Fitting a minibinder to a diguanylate cyclase

How do you grip a protein surface that is greasy in the middle and charged around the edges? Nonpolar side chains must fit closely enough to push water out, while polar groups need partners to replace the water they give up. That is the problem at this mostly helical site on a diguanylate cyclase from Pseudomonadota.

Target sequence: MQGDWPAAEASVRRMIEVALLAEHEQVARTGHMLASGILDAQGRSREARSCRLERLSLEDPLTGLPNRRHFERELASLLRPGQQLAEPLSIALIDVDRFKEINDLHSHVLGDRVLKALAGLIGTQVRQGGLPARLGGDEFVVLFRRAGVGVAAAACERLKAAVSRYPWHELVPGMAVTVSIGLAESTAGDTIESLLRRSDDDMYRAKASRG

Starting binder, 70 residues: SITLKELVKAIFKDNADTEFDLTEEELEKKIKDFVKKGPSKLELYEFMIEYQIGFDLLDPFSEFIKEEQQ

Folding the sequences together gives this model.
Amino acid sequence: MQGDWPAAEASVRRMIEVALLAEHEQVARTGHMLASGILDAQGRSREARSCRLERLSLEDPLTGLPNRRHFERELASLLRPGQQLAEPLSIALIDVDRFKEINDLHSHVLGDRVLKALAGLIGTQVRQGGLPARLGGDEFVVLFRRAGVGVAAAACERLKAAVSRYPWHELVPGMAVTVSIGLAESTAGDTIESLLRRSDDDMYRAKASRG
Amino acid sequence: SITLKELVKAIFKDNADTEFDLTEEELEKKIKDFVKKGPSKLELYEFMIEYQIGFDLLDPFSEFIKEEQQ
């Protein structure tokens, strides 16, 4: 299809430019994917690869979830002065219990399978309005854009149940995986750092109450 | 126990607020074909993740599979 490739490319580039100026990361990511396809169709492989690399800068390569950069940009947009939401937002910080032991006892390959399984469970459980992300290592987060801590807590309880019932023993006999979750609801004046700190404090209290 | 049509309707009710690419008929066929293969519990989890099926439906779906294997 040799149609109107230059016009199509220009339109997609304008879409990316506007999305980046407006800090709409999802739209920018879609634009990079479309631009990559247009460039490949024209035989411009080096430029197409550059677009694919820019798209990948928003996704975690192991799990396909949004990465830390994507999560932080979305959260920063919501916390910006003058963008006070009529409804609260919450975050859930999620950590795999004893993940180092899983890697040490079973291998990095199985540790990676655990992370992929967890990413799938998180994505399924936060279908409505949540933005899941992997921050790195065994840490995940969910941004709940229009949810107070109660709604977020209910979603996280369903997630914990799904994780505990996942057939881990089919991967390795005797293997069981659990997660710890810390929640924080936004308040006026929050930064990304303050909100993450409160969610981490909540997770620490949850771990201490277990035992 | 749950019938195939009841399971499909429950999945669609659970996904009422999401973009779901399949019709009820298409999902019914996907589940029927999947169950014929005699899936393991791990394969069931993978199917549910692929089709964004909420895990509150895990037990009904598991029972449906067990009954179809009898």

Every residue numbered above 100 belongs to the target. At the start, the binder's third and fourth helices cover a patch that includes Leu121, Tyr166 and Pro167, while its Asp14 and Asp59 form salt bridges with Arg127 and Arg165, respectively. Each mutant makes one swap in the best design so far and is compared with it. All structures and binding effects here are model predictions, and experiments might show something different.

Mutant 1. Ile49, in the binder's third helix, rests on the target's Gly120. Is I49L predicted to make the binder stick better? Result: No, binding stays roughly where it was. Leucine reaches Leu121 too, and Glu46 gains a salt bridge to Arg113, but Tyr45 leaves Leu121 and Phe55 leaves Thr124. Gains and losses seem to cancel, and Ile49 stays.

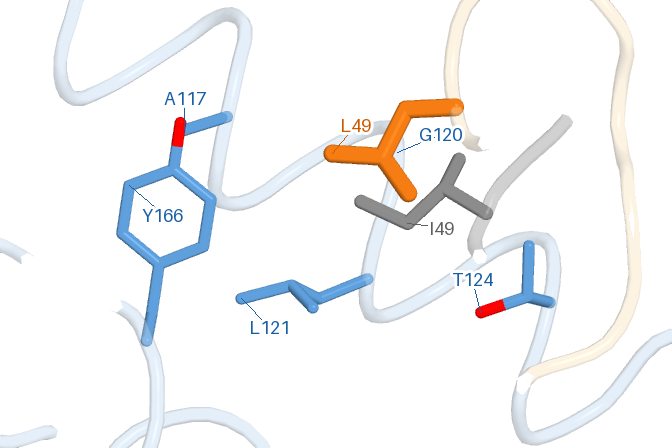
I49L near the target's Gly120 and Leu121, with the old side chain gray, the new one orange and target residues blue. The close-ups each come from a single predicted structure, whose polar contacts are dashed; the text goes by what most predictions agree on, which may be fewer bonds.

Mutant 2. Glu46, on the same helix, has no lasting contact with the target. Assume E46L is introduced: is binding predicted to drop? Result: Yes, it drops, and the binder no longer has a reliable modelled placement. An acid may suit this spot near the target's Arg113 better than a greasy group does. The swap is discarded.

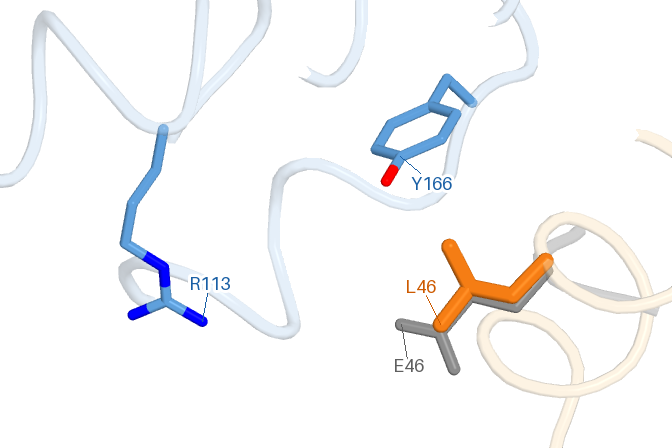
E46L, with the target's Arg113 and Tyr166.

Mutant 3. Gly54, in a binder loop, only grazes Thr124 and Arg127. Up, down or flat: predicted binding after G54Q? Result: Flat. Glutamine hydrogen bonds to the backbone of Thr124, but Asp14 loses its salt bridge to Arg127. One polar contact apparently pays for the other, so glycine remains.

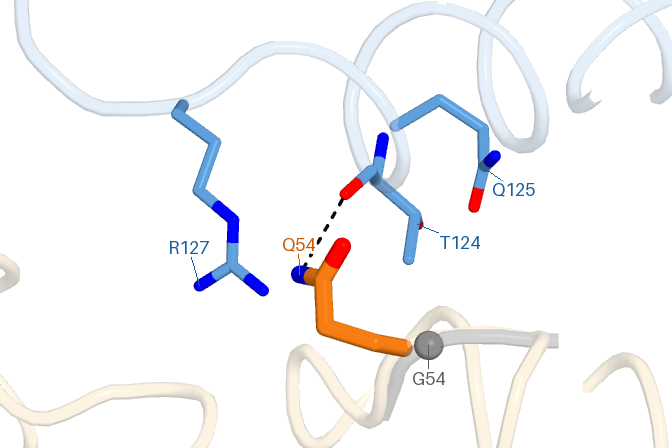
G54Q, with the target's Thr124, Gln125 and Arg127.

Mutant 4. Thr18, in another binder loop, brushes the target's Gln128. Should we expect T18E to tighten binding? Result: No, the prediction hardly moves. Glutamate lies against Arg127 without forming a salt bridge, so its charge probably earns little. The swap is not kept.

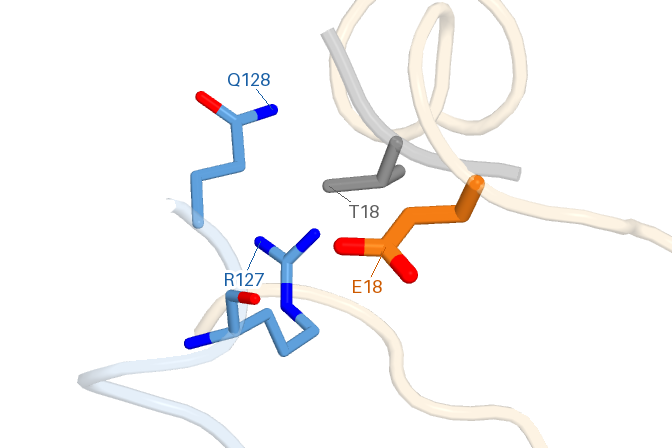
T18E, with the target's Arg127 and Gln128.

Mutant 5. The binder's loop residue Ile53 makes only glancing contact with Thr124. Suppose we introduce I53F: does predicted binding fall? Result: Yes, it falls, and no trustworthy arrangement of the complex emerges. A rigid ring might disturb the loop, though there are no dependable contacts to check that against. Isoleucine stays.

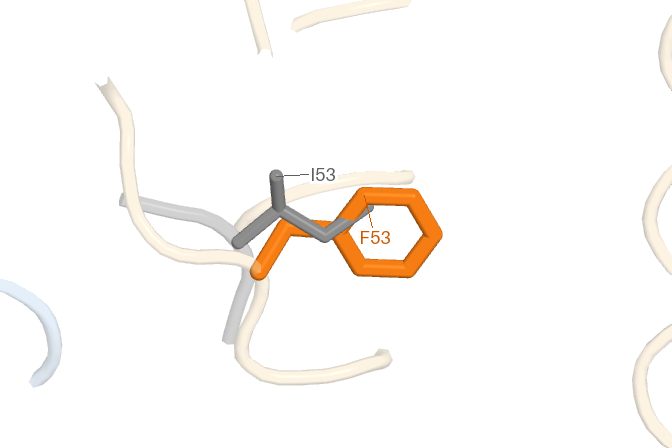
I53F, with no target residue close enough to be drawn.

Mutant 6. Leu42, in the third helix, nestles against the target's Tyr166, Pro167 and Glu170, and also makes a backbone hydrogen bond with Glu170. Is computed binding up, down or flat after L42W? Result: Down, with the binder's position left uncertain. Tryptophan is probably too bulky for a space that leucine already fills, and the swap is dropped.

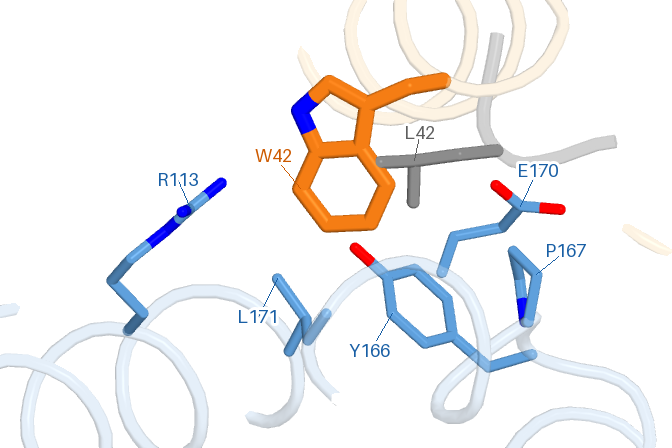
L42W, with the target's Tyr166, Pro167, Glu170 and Leu171.

Mutant 7. Back to the binder's Glu46, which has no stable partner on the target. Does E46D improve the predicted grip? Result: No, it stays about the same. Aspartate just skims Tyr166. Keeping the negative charge may be why this swap is tolerated where leucine is not, but the design retains glutamate.

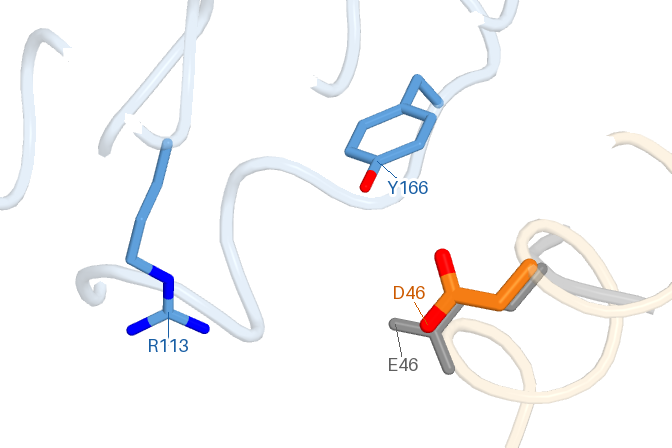
E46D, with the target's Arg113 and Tyr166.

Mutant 8. Tyr51, late in the third helix, makes no consistent contact with the target. Assume Y51N is introduced: is binding expected to drop? Result: No, it is predicted to rise, and this becomes the best design so far. Asparagine has no steady target contact either, but other residues shift. Asp14 moves its backbone hydrogen bond from Arg127 to Gln128, Asn15 gains a hydrogen bond to Arg127, and Gln52 gains a backbone hydrogen bond there. Removing the ring may let this polar edge settle against the target.

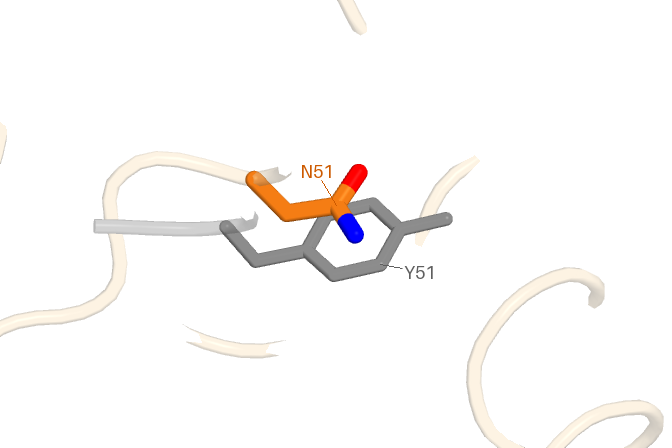
Y51N, with no target residue close enough to be drawn.

Mutant 9. With Asn51 in place, the binder's Thr18 sits firmly against Gln128. Up, down or flat: predicted binding after T18E in this setting? Result: Down. Glutamate again lies against Arg127, and Gln52 loses its backbone hydrogen bond to that arginine. The starting design lacks that bond, which could explain why the same swap costs nothing there. Threonine stays.

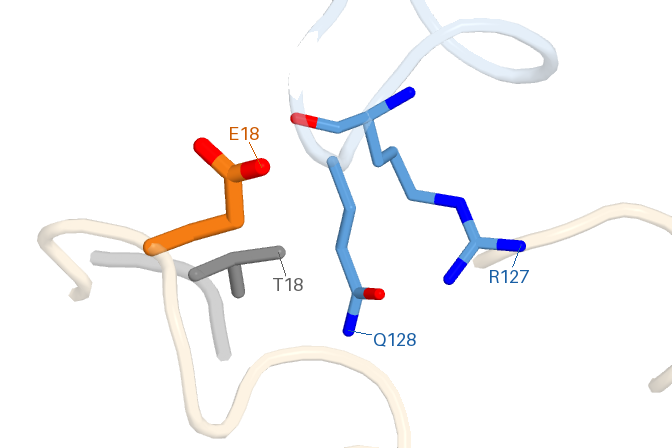
T18E in the Asn51 design, with the target's Arg127 and Gln128.

Mutant 10. Tyr45, in the third helix, lies across Leu121, Tyr166 and Pro167 and hydrogen bonds to the backbone of Arg165. Is Y45W predicted to make the binder stick better? Result: Yes, binding improves, giving a new best design so far. Tryptophan gives up the hydrogen bond but keeps the packing and extends it to Ala162 and Arg165. Covering more of this largely nonpolar patch appears to be worth more than the lost bond.

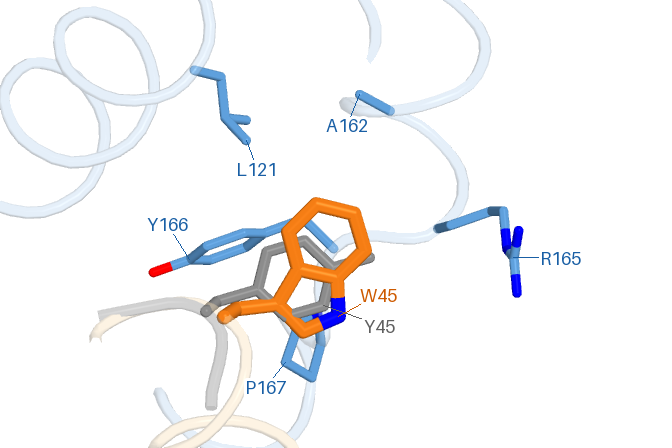
Y45W, with the target's Leu121, Ala162, Arg165, Tyr166 and Pro167.

Mutant 11. The binder's Leu42 still sits against Tyr166, Pro167 and Glu170. If we introduce L42I, is binding predicted to weaken? Result: No, it holds level. Isoleucine keeps those contacts and the backbone hydrogen bond, and also touches Leu171. The space seems to accept either medium-sized aliphatic side chain, and leucine is retained.

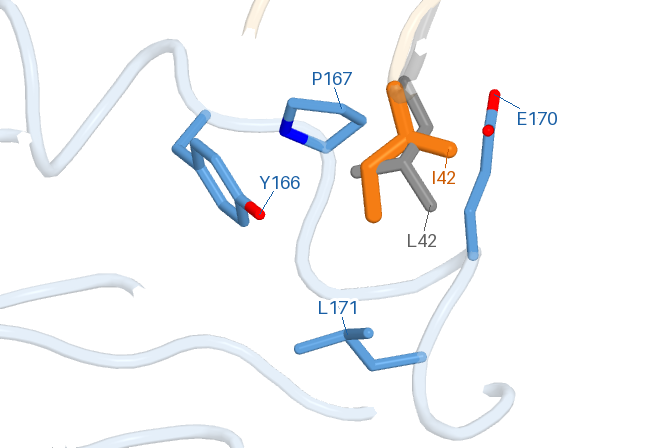
L42I, with the target's Tyr166, Pro167, Glu170 and Leu171.

Mutant 12. Leu58, in the fourth helix, makes only light contact with the target's Arg165. Is modelled binding up, down or flat after L58V? Result: Up, by a large margin, and this is now the best design so far. Valine touches Arg165 just as lightly, so the contacts do not explain the gain. The smaller side chain might let the binder's helices sit together differently, but that is a guess.

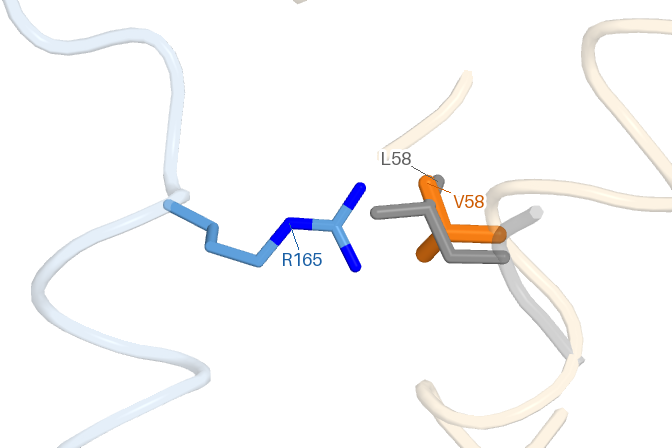
L58V, with the target's Arg165.

Mutant 13. In the binder's loop, Ile53 still only grazes Thr124. Does I53H strengthen predicted binding? Result: No, it makes it worse. Histidine skims Thr124 and Arg127, and Phe55 gains a backbone hydrogen bond to Arg165, but Asn15 loses its bond to Arg127. Together with the phenylalanine mutant, this suggests that rings suit the position poorly. Isoleucine stays.

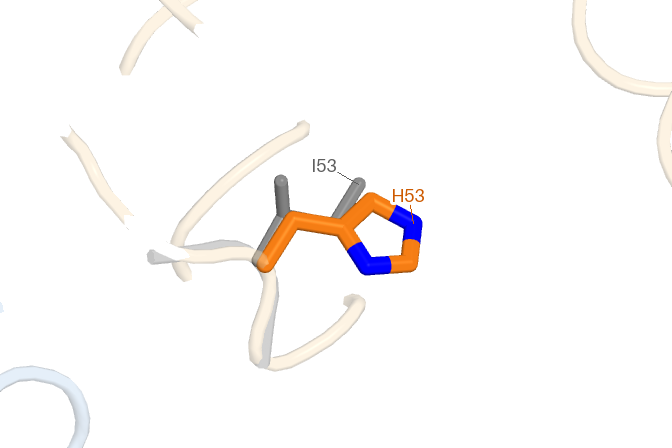
I53H, with no target residue close enough to be drawn.

Mutant 14. The binder's loop residue Gln52 leans on Arg127 and makes a backbone hydrogen bond with it. Assume Q52D is introduced: is binding predicted to drop? Result: No, it stays level. Aspartate keeps both interactions without adding a salt bridge. A bond made through the backbone plausibly depends little on the side chain, and glutamine remains.

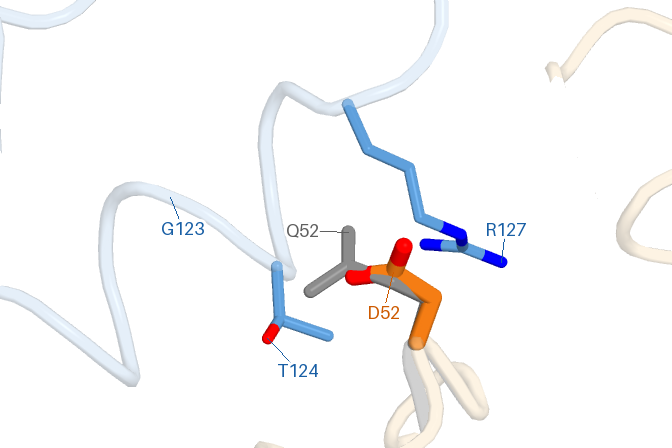
Q52D, with the target's Gly123, Thr124 and Arg127.

Mutant 15. Phe55, in the fourth helix, presses on the target's Leu121, Thr124 and Ala162. Up, down or flat: predicted binding after F55I? Result: Down. Isoleucine reaches only Leu121. Trp45 also loses Ala162, and both Asp14 and Thr18 let go of Gln128. The broad ring likely fills this space and steadies contacts elsewhere, so phenylalanine is kept.

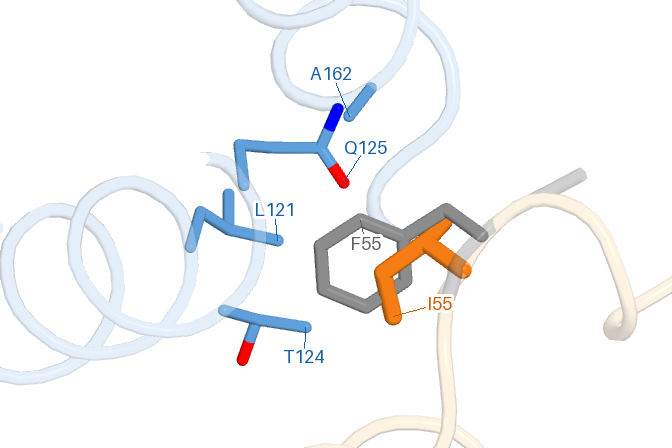
F55I, with the target's Leu121, Thr124, Gln125 and Ala162.

Mutant 16. The binder's Glu46 now brushes Tyr166. Is E46D expected to make this version stick better? Result: No, predicted binding is about unchanged. Aspartate hydrogen bonds to Tyr166, but such a bond may do little more than replace one to water. Glutamate stays.

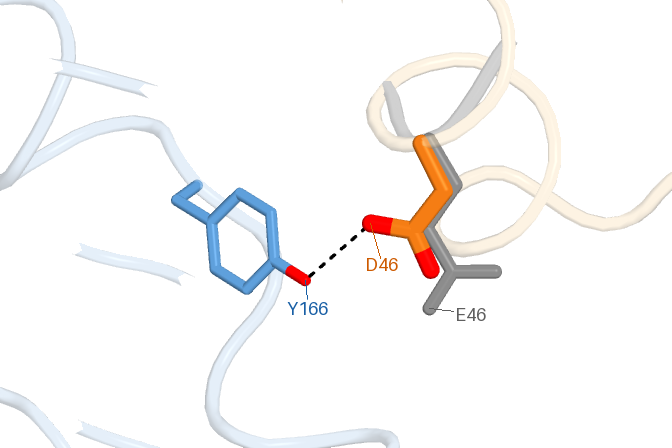
E46D, with the target's Tyr166.

The best design overall is mutant 12, which carries Y51N, Y45W and L58V. It is predicted to bind far better than the starting design, and its interface is modelled with confidence.

Final sequence: SITLKELVKAIFKDNADTEFDLTEEELEKKIKDFVKKGPSKLELWEFMIENQIGFDLVDPFSEFIKEEQQ

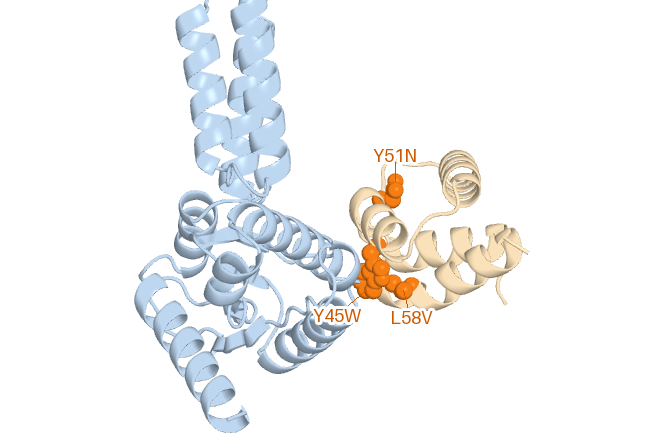
The final complex, with the target pale blue, the binder pale orange and side chains that differ from the start as orange spheres.

So what does this target want? The predictions favor a nonpolar core with large aromatics in the right places: tryptophan at binder position 45, spanning Leu121, Ala162 and Arg165 through Pro167, and phenylalanine at 55, against Leu121, Thr124 and Ala162. Beside them, leucine or isoleucine serves at 42, by Tyr166 and Pro167, and at 49, over Gly120.

Around that core, the modelled interface is largely polar. The binder's Asp14, Asn15, Thr18 and Gln52 hold Arg127 and Gln128, Asp59 pairs with Arg165, and Ser40 hydrogen bonds to Glu170. The predictions also favor either acid at 46, asparagine over tyrosine at 51 and valine over leucine at 58, so positions with little direct contact deserve attention.

They argue against tryptophan at 42, leucine at 46, rings at 53, trimming Phe55 to isoleucine, and glutamate at 18 once Asn51 is present. An extra hydrogen bond alone is no promise of better predicted binding, so judge each swap by what happens across the whole interface.